# A minibinder against a CopG ribbon-helix-helix protein

The starting design is a 68-residue helical minibinder that rests its second and third helices against a mostly helical surface of its target, a ribbon-helix-helix CopG domain-containing protein from Acidobacteriota.

Target sequence: MAILDTETTAISEADRAANRVCPVTVKLTQEEHRAVTEHAEELGQARSEWMRDVILRELQTSSNDPLLEEVVGIRLLLINVLRPLAGGQQIAAEAFDKLLEHVGTRKQEIVQKMVSARRT

Starting design: GPAEELIAAIRRAGDRADLPQILGFYAIAVALHSSGEISGDELLRILDELDELVDIYLRRYEREHRNN

On the binder's helix 2, Leu19 meets target Val71, Tyr26 covers target Leu78 and Leu82, and Val30 also touches that Leu82. Helix 3 begins its contacts with Leu43, Leu44 and Leu47, grouped around target Leu82, Arg83 and Ala86. Salt bridges follow, from Asp48 to target Arg83 and from Asp51 and Asp55 to target Arg75. Farther along, Tyr57 and Leu58 lie against target Val71, Tyr61 reaches target Asp65, and Arg66 in the binder's tail sits beside target Arg118.

All structures and outcomes here are computed predictions, and none has been confirmed by experiment. Each candidate is made from the baseline, the best design so far, and mutations are always in the binder.

## Helix 3 and its salt bridges

With Leu43→Gln/Asp55→Thr, binding to the target is predicted to be severely compromised. In the baseline, Leu43 touches target Ala86 and Asp55 pairs with target Arg75. The candidate makes the first position polar and the second uncharged, and no reliable binding mode emerges. Either change could be responsible.

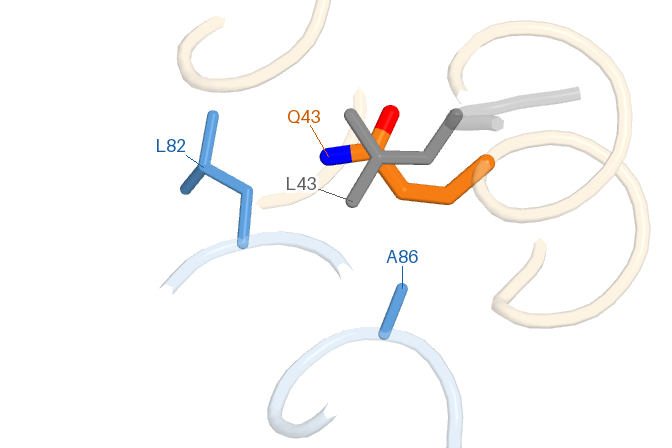
Leu43→Gln, with the old side chain in gray, the new one in orange, and target Leu82 and Ala86 in blue. Throughout, dashed lines are the polar contacts of just the one model drawn; some don't hold up in repeat predictions, and the text doesn't count them.

Asp51→Gly/Tyr61→Gly is expected to make the binder far less potent than the baseline. Glycine can supply neither the Asp51 salt bridge to target Arg75 nor the Tyr61 side chain, which hydrogen bonds to target Asp65 and covers target Leu67 and Leu68. It also tends to destabilize helices, which may add to the uncertain placement of this candidate.

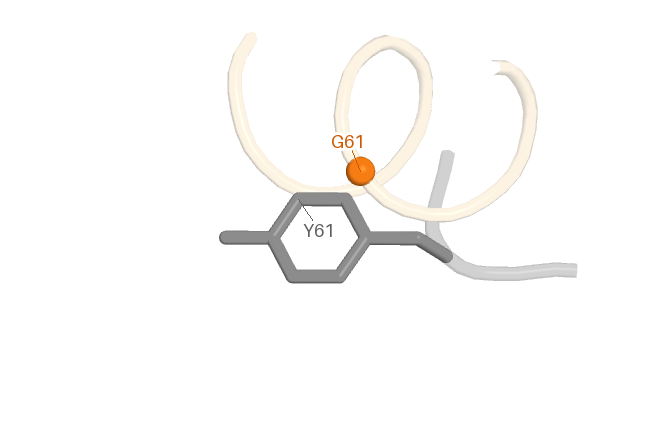
Tyr61→Gly, with the old binder laid onto the new pose and no target residue drawn.

The next candidate carries Asp55→Phe/Arg66→Tyr, and modelled binding drops sharply. It removes a positive charge from beside target Arg118 but also takes an acidic partner from target Arg75. With no trustworthy complex to inspect, the effects of the two new rings cannot be separated.

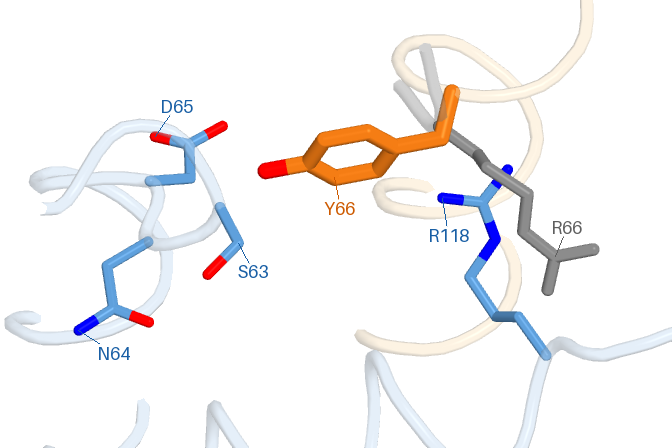
Arg66→Tyr with target Ser63, Asn64, Asp65 and Arg118.

Against the baseline, Leu43→Ile/Leu44→Thr ranks far lower for predicted binding. Both leucines touch target Ala86, and Leu44 also lies along target Arg83. Their replacements branch close to the backbone, which may suit this helix poorly, and threonine offers less nonpolar surface. The candidate has no well-defined position on the target.

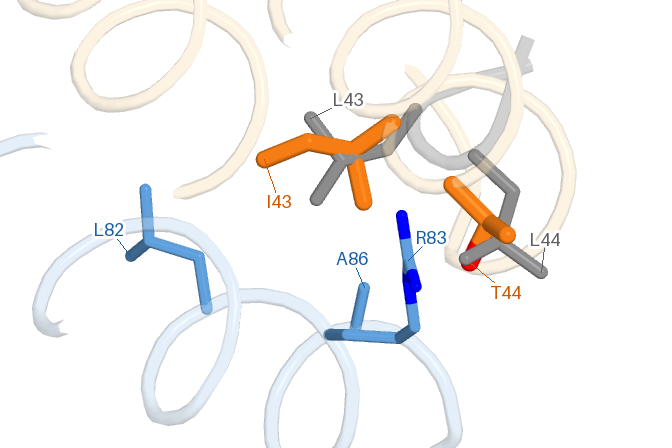
Leu43→Ile/Leu44→Thr with target Leu82, Arg83 and Ala86.

For Leu43→Met, predicted binding gets better. Methionine touches target Ala86 just as leucine does, so the contacts alone do not explain the gain. Its flexible, unbranched side chain may settle more comfortably against the small alanine while keeping the spot nonpolar. This candidate becomes the baseline.

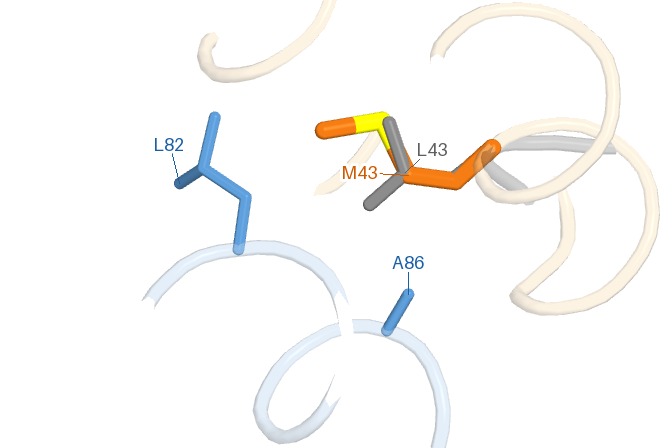
Leu43→Met beside target Leu82 and Ala86.

Bearing Asp48→Ala/Leu58→Lys, the binder is predicted to bind much less strongly. Alanine cannot keep the salt bridge to target Arg83, and lysine brings a charge to where Leu58 covers target Val71 and Val72. Both are plausible reasons why the candidate finds no dependable fit.

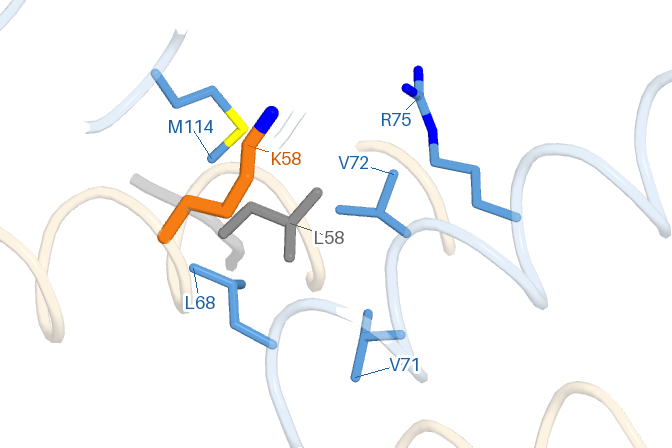
Leu58→Lys with target Leu68, Val71, Val72, Arg75 and Met114.

With Asp51→Glu/Leu58→Ile, binding is expected to stay about the same. Glu51 keeps the salt bridge to target Arg75, loses a backbone hydrogen bond with it, and adds contact with target Ile79. Ile58 stays on target Val71 and trades target Val72 for Met114, while binder Glu62 picks up target Leu68. Preserving charge and nonpolar character seems to be tolerated here, but neither mutation is carried forward.

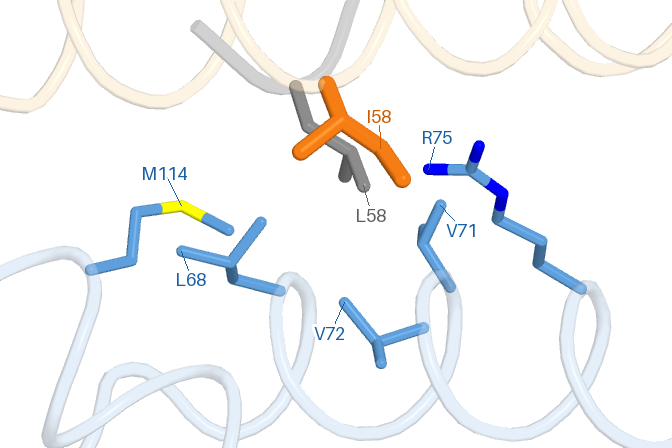
Leu58→Ile among target Leu68, Val71, Val72, Arg75 and Met114.

## The nonpolar face from target Leu68 to Leu82

Leu19→Phe/Glu62→Val is expected to make the binder more potent than the baseline. Phe19 keeps target Val71 and extends to target Ile74. Position 62 gives up a salt bridge with target Arg118 and meets target Leu68 instead. Elsewhere, Leu58 gains contact with target Arg75, Asp51 loses its backbone hydrogen bond, and the charge of Arg66 no longer sits close to that of target Arg118. Wider nonpolar coverage may explain the gain, though neither mutation is isolated. Both join Met43 in the baseline.

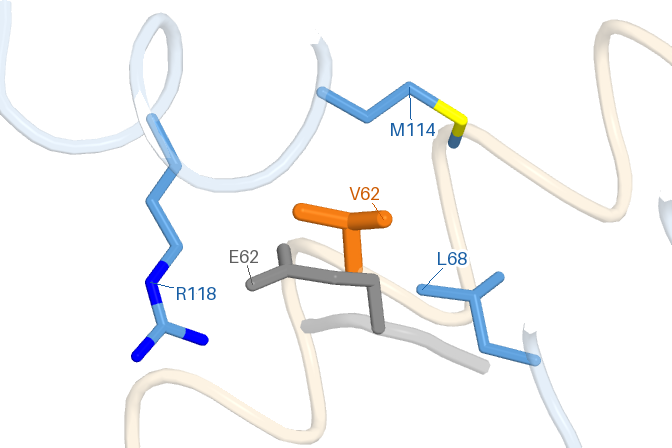
Glu62→Val with target Leu68, Met114 and Arg118.

The next candidate carries Leu47→Phe, and modelled binding falls steeply. Leu47 fits against target Leu82 and Arg83, whereas the phenylalanine version cannot be placed reliably. Since this lone mutation keeps the position hydrophobic, the likely problem is the size and shape of the ring.

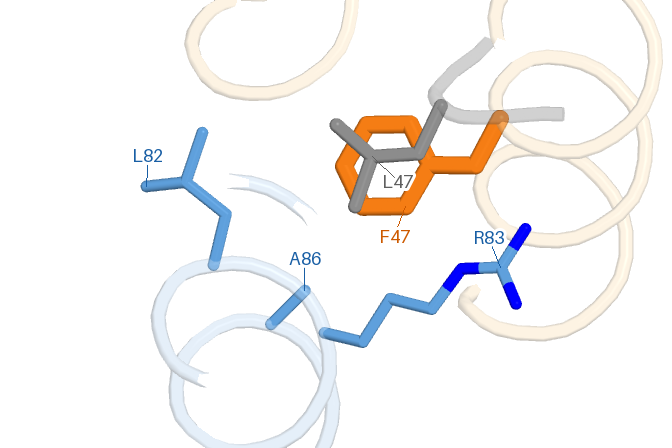
Leu47→Phe with target Leu82, Arg83 and Ala86.

Compared with the baseline, Leu23→Phe/Tyr61→Gln ranks far lower for predicted binding. Leu23 only grazes target Ile74 and Leu78, while Tyr61 hydrogen bonds to target Asp65 and leans on target Leu68. The new complex is too uncertain to show whether added bulk at 23 or the missing ring at 61 matters more.

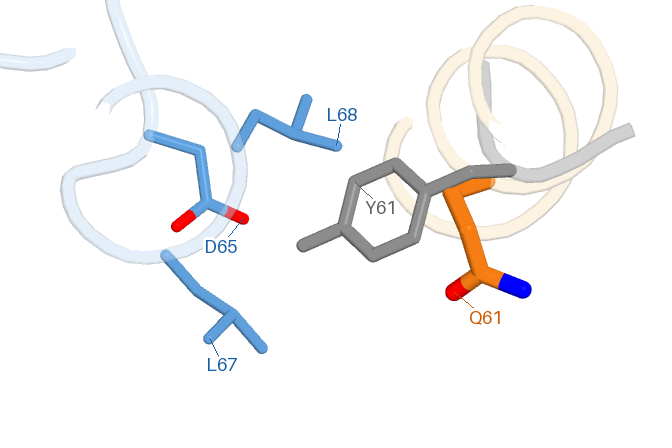
Tyr61→Gln with target Asp65, Leu67 and Leu68.

For Tyr26→Met/Arg66→Leu, predicted binding gets much worse. The mutations replace the ring that spans target Leu78 and Leu82 and the arginine that rests against target Arg118. No convincing arrangement of the two chains remains, and this pair alone cannot show which loss counts.

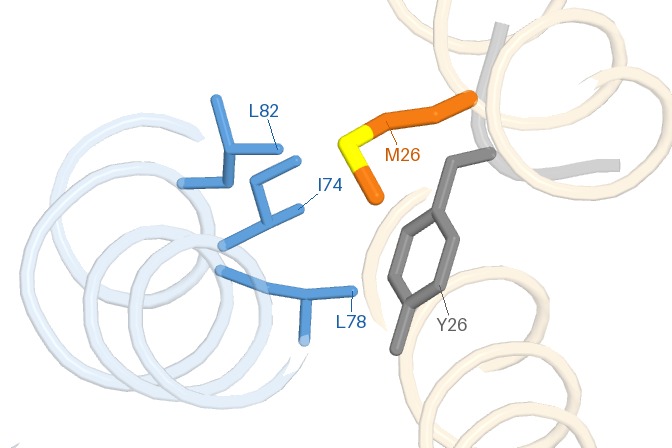
Tyr26→Met with target Ile74, Leu78 and Leu82.

Bearing Tyr26→Leu alone, the binder is predicted to bind far less strongly. It has no settled position on the target, so changing residue 26 is enough to upset the interface. Taken with the methionine result, this suggests that target Leu78 and Leu82 favor a broad aromatic face over an aliphatic chain.

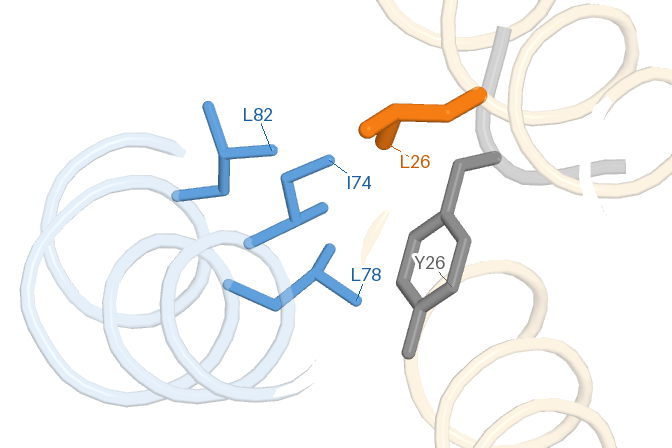
Tyr26→Leu with target Ile74, Leu78 and Leu82.

With Phe19→Val/Asp48→His, binding is predicted to be badly compromised. Phe19 covers target Val71 and Ile74, and Asp48 pairs with target Arg83, but neither replacement keeps a consistent contact. Valine is probably too short, and histidine lacks the negative charge. Binder Arg66 also returns close to the like charge of target Arg118.

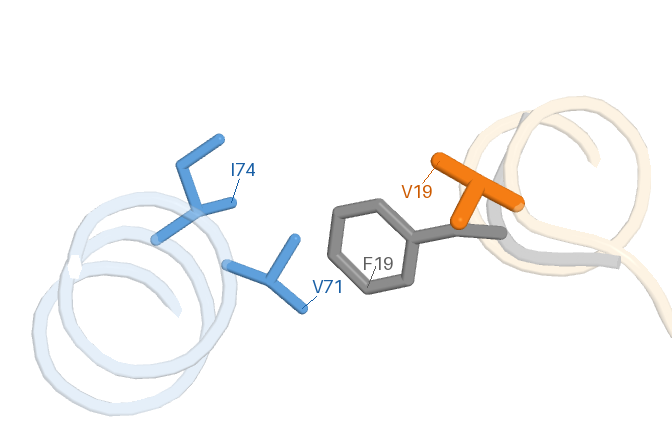
Phe19→Val with target Val71 and Ile74.

Leu47→Lys/Asp55→Glu is expected to leave the binder much less potent than the baseline. No reliable complex forms. Glutamate retains the charge that Asp55 offers target Arg75, so suspicion falls more on lysine, which brings a positive charge toward target Leu82 and Arg83. A cost from the longer acid cannot be excluded.

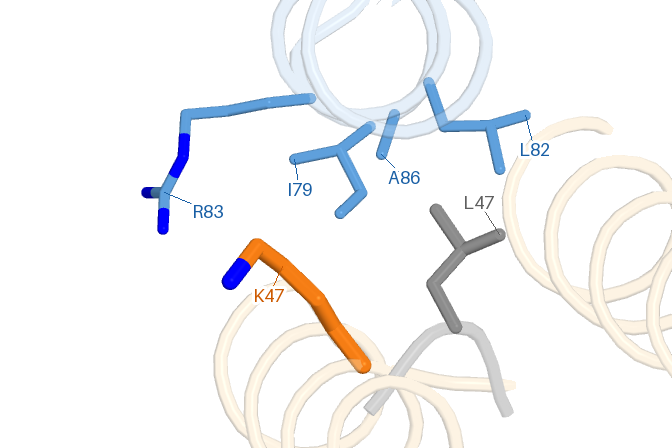
Leu47→Lys with target Ile79, Leu82, Arg83 and Ala86.

## The binder's tail and the target's arginines

The next candidate carries Val30→Ile/Arg66→Tyr, and modelled binding rises. Ile30 keeps the contact with target Leu82. Where Arg66 only rests against target Arg118, Tyr66 makes a backbone hydrogen bond with it, hydrogen bonds to target Asp65, and lies against that aspartate and target Val115. Binder Val62 loses target Leu68.

The richer tail contacts are a plausible cause, although Ile30 may contribute. Both mutations enter the baseline. The result also suggests that Asp55→Phe is the harmful half of the earlier pairing with Tyr66, though the backgrounds differ.

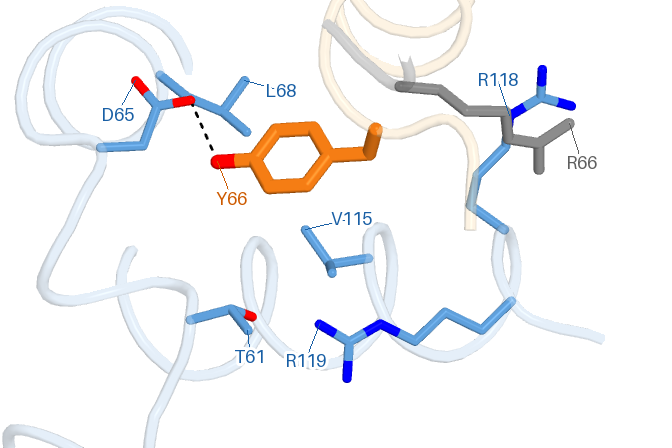
Arg66→Tyr among target Thr61, Asp65, Leu68, Val115, Arg118 and Arg119.

Against this baseline, Leu44→Trp/Asp51→Tyr ranks far lower for predicted binding. Tryptophan may crowd the place Leu44 occupies by target Arg83 and Ala86, and tyrosine cannot reproduce the salt bridge to target Arg75. The candidate's placement is too doubtful to distinguish these explanations.

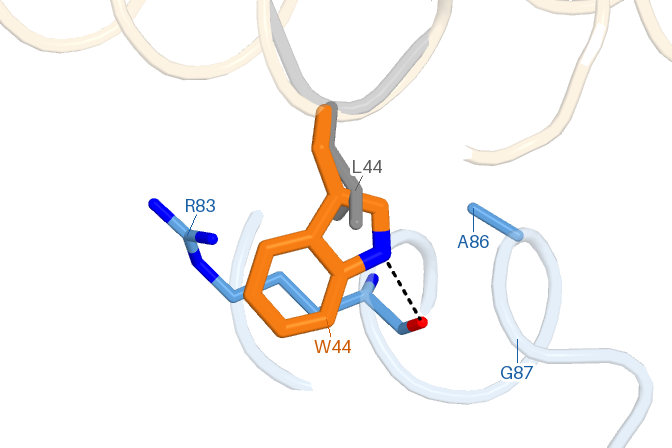
Leu44→Trp with target Arg83, Ala86 and Gly87.

For Tyr66→Ala/Asn68→Gln, predicted binding gets worse. Neither new residue holds a lasting contact, although Val62 regains target Leu68. Asn68 only brushes target Arg118 and Arg119 in the baseline, so losing the tyrosine's ring and hydrogen bonds is the likelier cause.

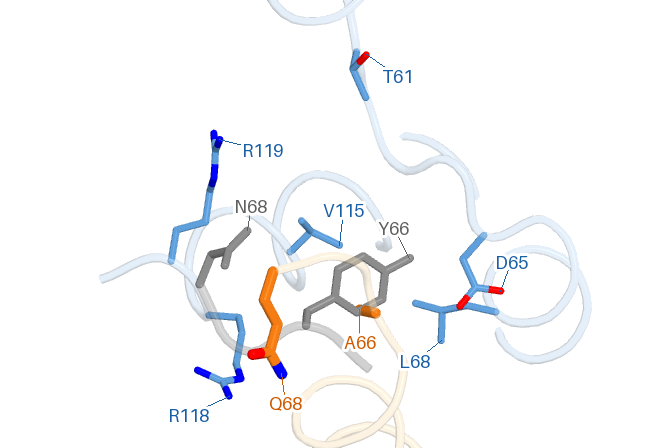
Tyr66→Ala/Asn68→Gln with target Thr61, Asp65, Leu68, Val115, Arg118 and Arg119.

Bearing Val54→Gln, the binder is predicted to bind less strongly. Both side chains lie against target Arg75, so the local contacts do not explain the decline, though binder Tyr66 loses its backbone hydrogen bond with target Arg118. A compact nonpolar residue may suit the hydrocarbon stem of target Arg75 better than a longer polar one.

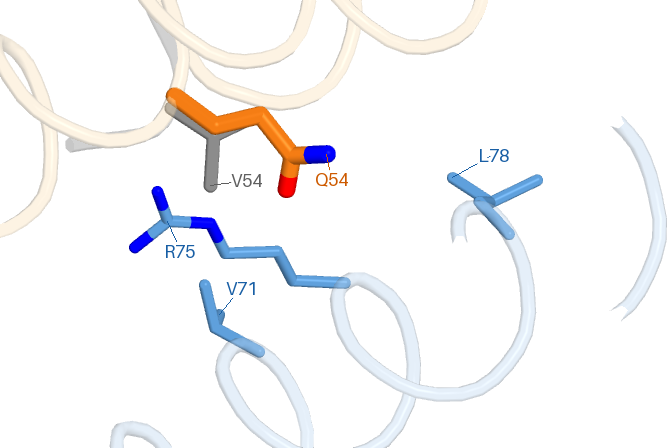
Val54→Gln beside target Val71, Arg75 and Leu78.

## The whole interface

The best design carries Leu19→Phe/Val30→Ile/Leu43→Met/Glu62→Val/Arg66→Tyr. It ranks far above the start for predicted binding, and its interface is modelled with confidence.

Final design: GPAEELIAAIRRAGDRADFPQILGFYAIAIALHSSGEISGDEMLRILDELDELVDIYLRRYVREHYNN

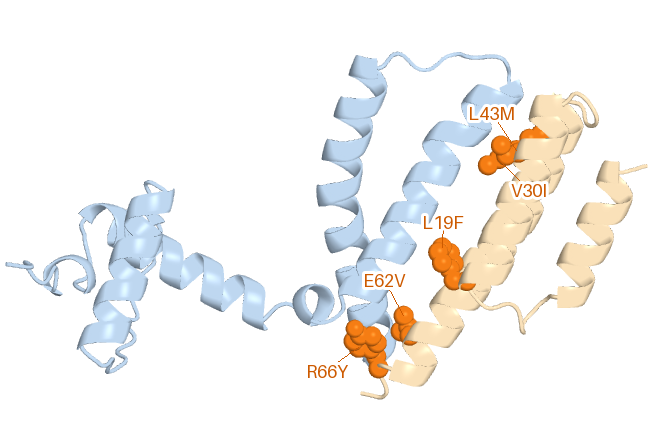
The final complex, with the target in pale blue, the binder in pale orange and the side chains that differ from the start as orange spheres.

The predictions favor a binder that covers the target's nonpolar face with closely fitting side chains. Single mutations give the clearest evidence: tyrosine at 26 over target Leu78 and Leu82, leucine at 47 against target Leu82 and Arg83, methionine at 43 by target Ala86, and valine at 54 along target Arg75. Paired mutations give less direct support to Phe19, Ile30, Leu44, an aliphatic residue at 58, and Val62, which in the final complex touches target Met114 and Arg118.

Around that face, the predictions favor acids at binder position 48 for target Arg83 and at 51 and 55 for target Arg75. Every candidate that removes one of these charges fares far worse, though each also carries a second mutation. Tyrosines at 61 and 66 appear to suit the region around target Asp65, offering both a hydrogen bond and a ring for nearby nonpolar residues.

The predictions argue against neutralizing those acids, putting lysine or glutamine at nonpolar contacts, and replacing the interface aromatics with smaller side chains. Extra bulk helps only where it seems to fit: leucine to phenylalanine is part of a predicted gain at position 19 and causes a large predicted loss at 47.